# Shaping a minibinder for a bacterial glutathione S-transferase

A glutamine near the C-terminus of this bacterial glutathione S-transferase stands out in the binding site, offering hydrogen bonds through both backbone and side chain. Facing it is a 70-residue minibinder with two helices.

Target sequence: MLKLYYAPGACSTASHIGLEESGAKYEAQALSFAKAEQKTPEYLKINPRGRVPALVVEEGTIVENTAILNYIAAKYAPQLMPKDPVQHARAISLMAWFSNTVHPAFTHINRPERFASDVSVHEALKATGRENFFAALKEIDGLLAGKQWIMGDQFTVVDGYALVFYGWGKRIGLPMQELQNYTRWKDRMLARPAVKRVVEREQSILLTP

Starting binder: SNLSSLEKEREKTLEKYDKTEKKRKKVFKEFIEFKRKYGGNGEFAKKFKEYTSLIMKLENQLMEYLDLLQ

The predicted pose of the binder on its target:
Amino acid sequence: MLKLYYAPGACSTASHIGLEESGAKYEAQALSFAKAEQKTPEYLKINPRGRVPALVVEEGTIVENTAILNYIAAKYAPQLMPKDPVQHARAISLMAWFSNTVHPAFTHINRPERFASDVSVHEALKATGRENFFAALKEIDGLLAGKQWIMGDQFTVVDGYALVFYGWGKRIGLPMQELQNYTRWKDRMLARPAVKRVVEREQSILLTP
Amino acid sequence: SNLSSLEKEREKTLEKYDKTEKKRKKVFKEFIEFKRKYGGNGEFAKKFKEYTSLIMKLENQLMEYLDLLQ
């Protein structure tokens, strides 16, 4: 039995979309960050880092979007990752950049206490985070120019991950409509039945204009 | 005493979060059903704007409460 632990609207949406697109049978369990459910002893036995996503498989737990998405493609849906070794490496490269650069830029905005305990600098961290996050979204918009999906003609698990950041930009009031390639691609993503099922299940603001 | 006051303030914030989250879930379900049932109707634009404005207001409130809870 596959079981995904996620939180609506968190980066775990990437793994949720990956599972839904794969056609694999899975169970999904939402955690409430407001109730600190990711910090309970029960959840920490599953993922000691206290974060989502976490994918429980027969052999144990896989954490990190990049690892989970690569596993889903390898085991259940090889068409969701490039088969060519160079293109596969480039898909991994994008997801690494998402996790080590794009996501942390956003984290400076919504969790500045993780970077400085001195509250007097939090507004400065948020301001720099907002600039860096929007610069990353502009870079994603450029990558999408002239392409149907972020890797080109093939829809991959990388697309579901890129959708997370569109949603975060919208949540914090960034002018996402100015990113024309990213916005047209977002509408194309939402036209996919599996993507639509996940964003509706999570009640995502991606479904509002 | 300061600790007890902070614990009561946190409980009040969580209660507000829970009420707001419940309302957002309900309003979001109504919005999705509205879109499916009445898309393309001339009255659509006004109700669509009302629903989307309310959803974003509730989202903003949830984000504010979540920041206080963290």

All structures and outcomes here come from computer prediction, not measurement. Each trial alters the template, meaning the best design so far, and the changes are always in the binder.

## Helix 1 and the target's C-terminal stretch

Do tyrosine in place of Arg24, leucine in place of Ile32 and tyrosine in place of Arg36 make this a weaker binder? No, a stronger one is predicted, and it becomes the template. Tyr24 keeps the hydrogen bond to the backbone of target Gln203 and also rests against that residue. Leu32 reaches target Glu200. Where Arg36 had no lasting contact, Tyr36 lies against target Lys196 and Glu200 and hydrogen-bonds to both. Tyrosine plausibly suits these long polar side chains, with a ring for their stems and a hydroxyl for their tips, though the three changes share the credit.

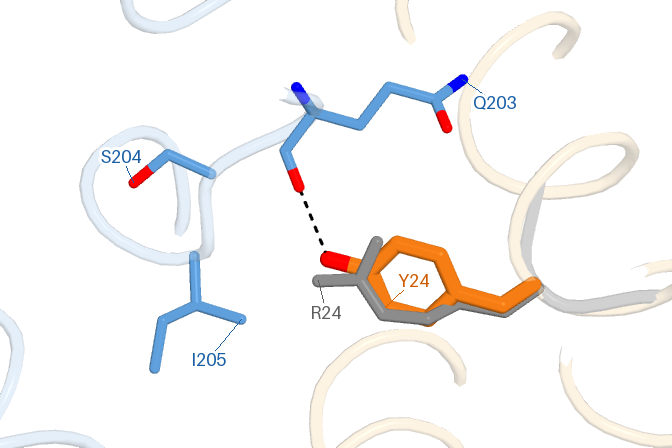
Tyrosine in place of Arg24 near target Gln203, with the old side chain gray, the new one orange and target residues blue. In every panel, a dashed line is a polar contact in that particular model; the text goes by what most predictions agree on, which may be fewer bonds.

## Contacts along both helices

How does a variant with tyrosine in place of Met56 and isoleucine in place of Leu66 compare with the template? Its predicted affinity falls far short, and no reliable pose emerges. In the template, Met56 fits against target Lys170, Ile205 and Thr208, while Leu66 covers target Phe33 and Ala34. A rigid ring or an earlier-branching side chain may fit these surfaces poorly.

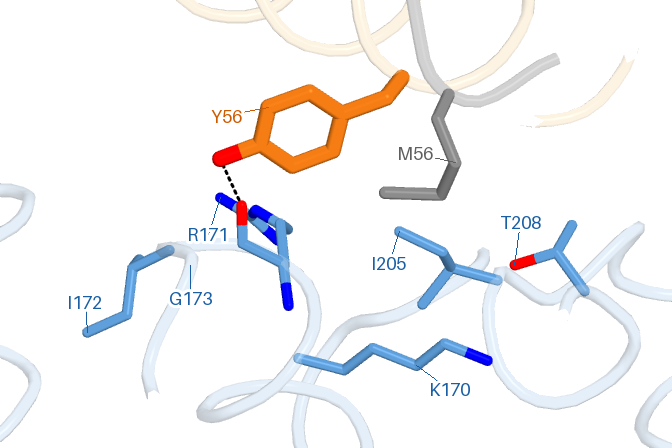
Tyrosine in place of Met56 near target Lys170, Ile205 and Thr208.

Do alanine in place of Lys29, alanine in place of Lys35 and arginine in place of Met63 do anything to binding? Yes, they greatly weaken it in the model, leaving the pose uncertain. The lysines only graze target Gln203 and Leu207, whereas Met63 leans on target Arg171. Bringing two positive charges together there is a plausible, untested cause.

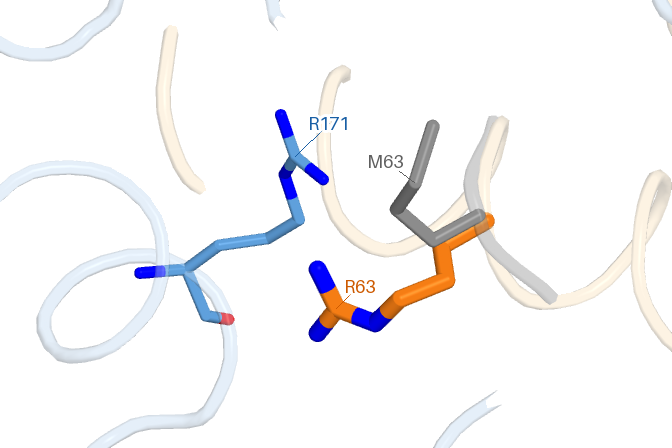
Arginine in place of Met63 near target Arg171, with the variant overlaid on the template's pose.

Are valine in place of Lys25 and tyrosine in place of Phe28 a gain, a loss or a wash? A large predicted loss, with no dependable placement. In the template, Lys25 lies along target Gln203 and hydrogen-bonds to it through its own backbone, and Phe28 nestles against target Gln203, Ser204 and Leu207. Valine is short and poorly suited to helices, and tyrosine's hydroxyl needs room, so either could disturb this cluster.

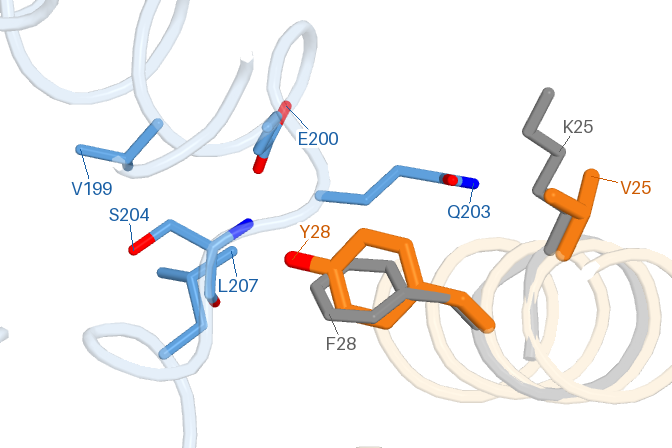
Valine in place of Lys25 and tyrosine in place of Phe28, overlaid on the template's pose near target Gln203, Ser204 and Leu207.

Do methionine in place of Leu14 and tyrosine in place of Lys25 weaken the binder? Yes, its predicted binding is much weaker, and the model cannot place it confidently. The template's Leu14 touches target Ala34, and its Lys25 holds target Gln203. A ring may be no substitute for lysine's slender chain, but the methionine could also be responsible.

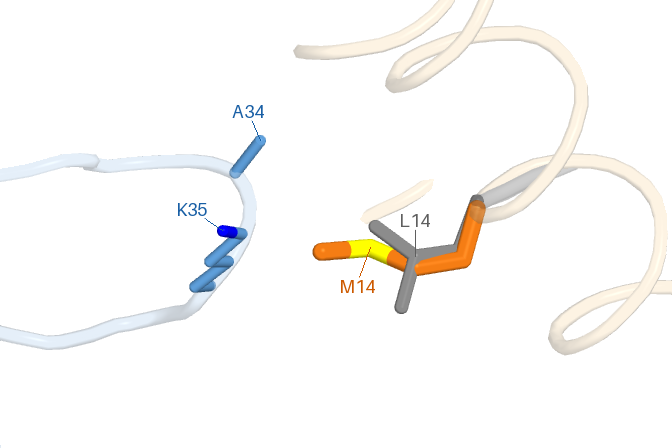
Methionine in place of Leu14 near target Ala34 and Lys35, overlaid on the template's pose.

Where does affinity stand with tyrosine in place of Leu14, tryptophan in place of Tyr17 and arginine in place of Thr52? It is computed to lie far below the template's, again without a trustworthy pose. Leu14 and Tyr17 sit against target Ala34, and Thr52 against target Thr208 and Pro209. Every replacement is larger, so crowding is a reasonable guess.

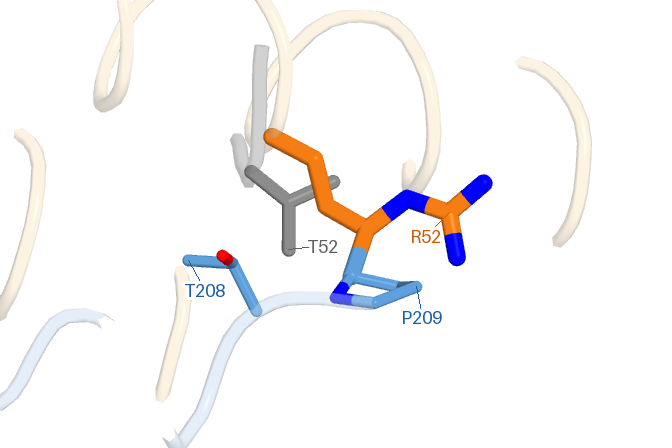
Arginine in place of Thr52 near target Thr208 and Pro209.

## Helix 2 beside the target's Arg171 and Thr208

Do proline in place of Ser5 and tyrosine in place of Glu59 affect binding at all? Yes, they are predicted to strengthen it greatly, and both enter the template. Glu59 formed a salt bridge with target Arg171 and touched target Ile205, while Tyr59 lies against both. An aromatic face can suit arginine's flat charged group and isoleucine's hydrocarbon alike, perhaps outweighing the lost salt bridge. Position 5 makes no lasting target contact before or after, although an indirect effect remains possible.

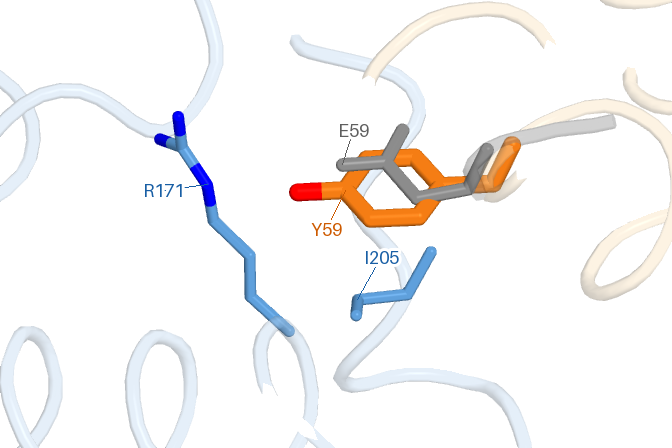
Tyrosine in place of Glu59 near target Arg171 and Ile205.

What about histidine in place of Phe44 and alanine in place of Thr52: gain, loss or wash? A predicted gain, and both are carried forward. Ala52 keeps threonine's contacts with target Thr208 and Pro209, and the binder's Phe31 now meets target Leu207. Small, helix-favoring alanine may let the surfaces settle together, consistent with the poor showing of the Arg52 variant. Neither residue at position 44 steadily touches the target, so contacts cannot explain any part it plays.

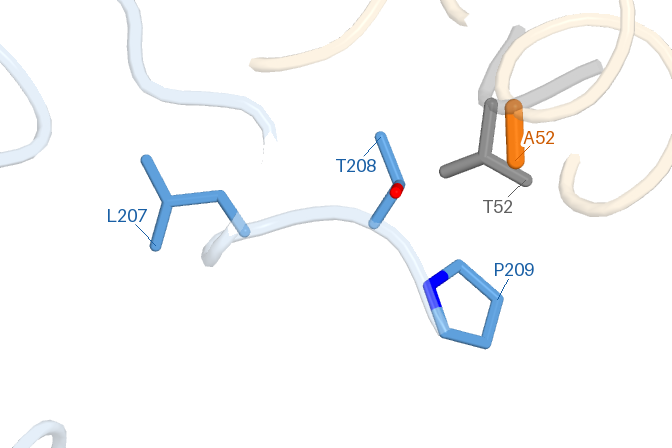
Alanine in place of Thr52 near target Leu207, Thr208 and Pro209.

Is binding weaker with leucine in place of Lys25 and histidine in place of Ile55? Yes, it is modelled as far weaker, and no convincing pose is found. Leucine alters the residue lying along target Gln203, while histidine puts a polar ring where Ile55 presses on target Thr208. Either could unsettle the fit.

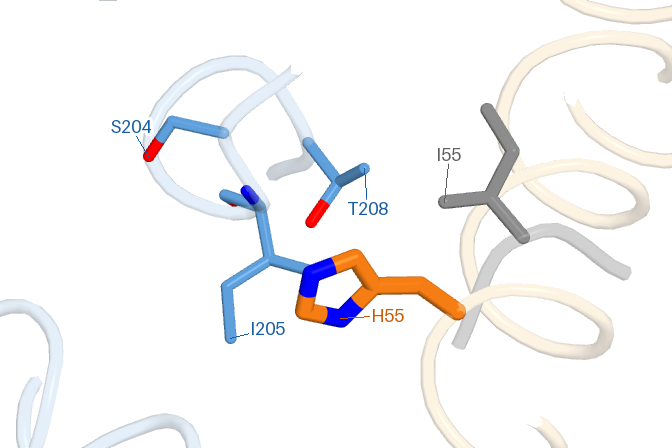
Histidine in place of Ile55 near target Ser204, Ile205 and Thr208, overlaid on the template's pose.

## Around the target's Gln203, Leu207 and Ala34

How does the binder compare with histidine in place of Tyr17, arginine in place of Phe28 and histidine in place of Leu66? Its expected affinity drops far below the template's, with the pose unresolved. The original residues meet largely nonpolar surfaces: Tyr17 at target Ala34, Phe28 at target Leu207, and Leu66 at target Phe33 and Ala34. More polar replacements probably cover them less well.

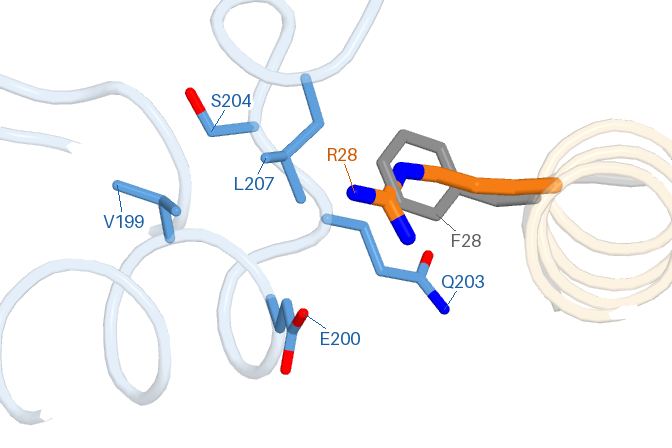
Arginine in place of Phe28 near target Gln203, Ser204 and Leu207.

Do arginine in place of Tyr24, tyrosine in place of Phe48 and tyrosine in place of Leu69 make any difference? Yes, they sharply weaken predicted binding. Arg24 still hydrogen-bonds to target Gln203, though no longer to its backbone, and Tyr48 stays on target Pro209. Tyr69 loses leucine's hold on target Ala34, while the binder's Leu66 and Gln70 slip off target Phe33 and Arg111, and its Ala52 leaves target Thr208. New contacts with target Leu207 apparently cannot offset this loosening of helix 2.

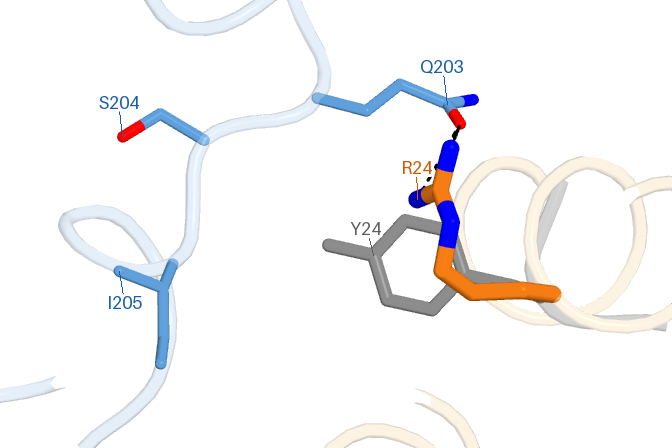
Arginine in place of Tyr24 near target Gln203, Ser204 and Ile205.

Do tyrosine in place of Phe28 and histidine in place of Leu32 amount to a gain, a loss or a wash? A loss, by prediction. Tyr28 adds a hydrogen bond to the backbone of target Ser204 but leaves target Leu207, as does the binder's Phe31. His32 moves from target Glu200 to Leu207, and the binder's Tyr36 loses its packing on target Lys196 and its hydrogen bond to Glu200. The new bond seems a poor exchange.

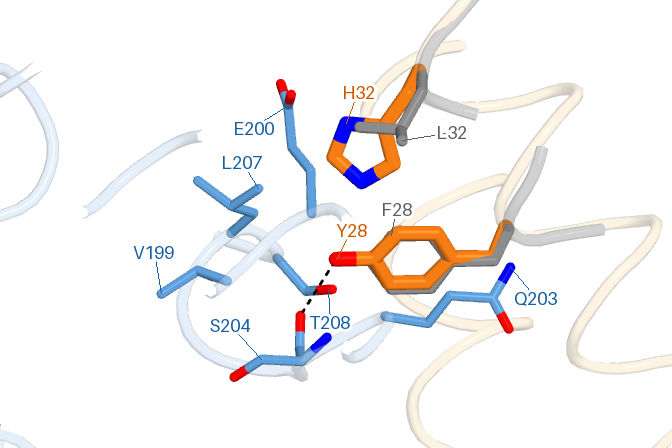
Tyrosine in place of Phe28 and histidine in place of Leu32 near target Glu200, Ser204 and Leu207.

Do threonine in place of Tyr17, asparagine in place of Lys25 and tryptophan in place of Tyr59 give a weaker binder? Yes, a much weaker one in the model. Thr17 hardly reaches target Ala34, and the binder's Leu14 loses it too. Asn25 hydrogen-bonds to target Gln203 but lacks lysine's packing and backbone bond. Trp59 retains target Arg171 and Ile205, so the contacts point more toward the two shortened side chains.

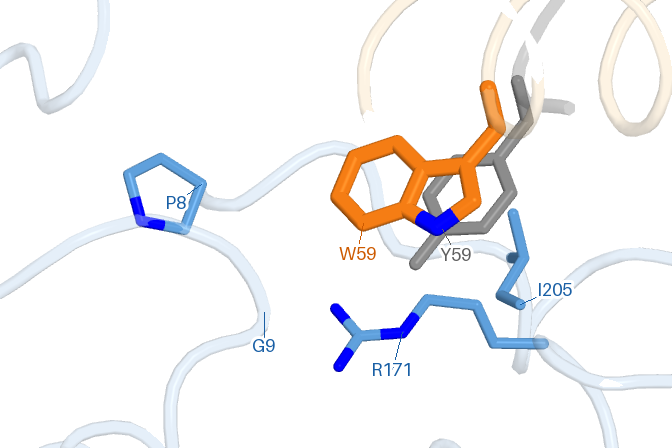
Tryptophan in place of Tyr59 near target Arg171 and Ile205.

How does affinity compare with methionine in place of Phe28 and tyrosine in place of Leu69? It is predicted to fall short of the template's. Met28 keeps target Gln203 and Leu207 but misses Ser204, and the binder's Leu32 shifts from target Glu200 to Leu207. Tyr69 stays on target Ala34 this time, so its earlier detachment seems to depend on context. A flexible chain may fill position 28 less completely than a flat ring.

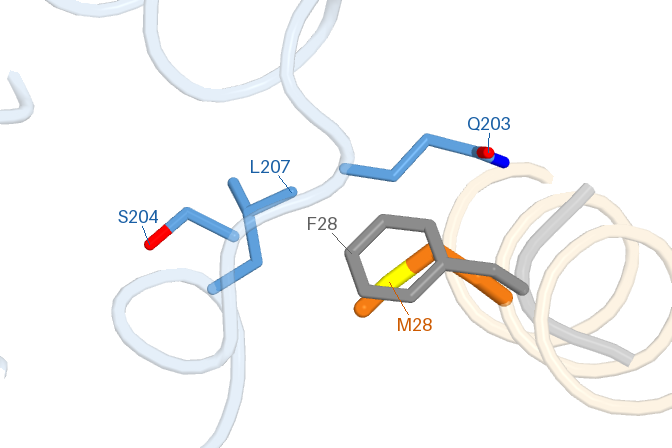
Methionine in place of Phe28 near target Gln203, Ser204 and Leu207.

Do arginine in place of Phe28 and tryptophan in place of Lys35 change binding at all? Yes, they weaken computed binding considerably. Arg28 stays against target Gln203 and hydrogen-bonds to Thr208 and the Ser204 backbone, but both it and the binder's Phe31 lose target Leu207. The binder's Lys25 loses its backbone bond to target Gln203, and its Tyr36 stops packing on target Glu200. Trp35 finds no stable partner, where lysine only brushed target Leu207. Added polar bonds again appear unable to replace close packing.

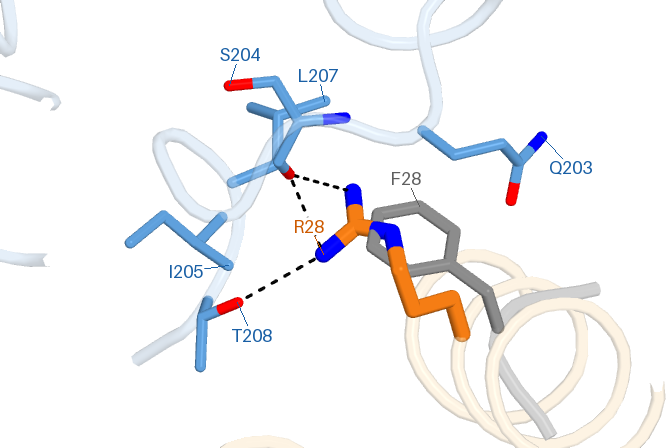
Arginine in place of Phe28 near target Gln203, Ser204, Leu207 and Thr208.

## The whole interface

The best design carries Pro5, Tyr24, Leu32, Tyr36, His44, Ala52 and Tyr59. It is predicted to bind far better than the starting binder, with a confidently modelled interface.

Final binder: SNLSPLEKEREKTLEKYDKTEKKYKKVFKEFLEFKYKYGGNGEHAKKFKEYASLIMKLYNQLMEYLDLLQ

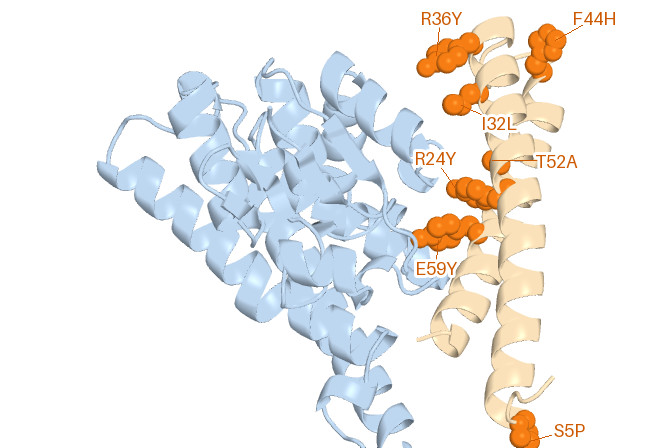
The final complex, with the target pale blue, the binder pale orange and side chains that differ from the start as orange spheres.

Since changes always came in groups, preferences at single positions are inferences. On helix 1, the predictions favor Tyr24 and Lys25 at target Gln203, with Phe28 and Phe31 covering target Leu207. They also favor Leu32 at target Glu200 and Tyr36 across target Lys196 and Glu200. Every variant replacing Lys25 or Phe28 fares worse.

On helix 2, they favor tyrosine at position 59 against target Arg171 and Ile205, flanked by flexible, uncharged Met56 and Met63. Target Thr208 and Pro209 suit a small residue at position 52, between nonpolar Phe48 and Ile55. The target's Phe33 and Ala34 patch suits the binder's Leu14, Tyr17, Leu66 and Leu69.

The predictions argue against adding bulk at snug contacts, placing positive charge beside target Arg171, and trading nonpolar packing around target Leu207 for extra hydrogen bonds.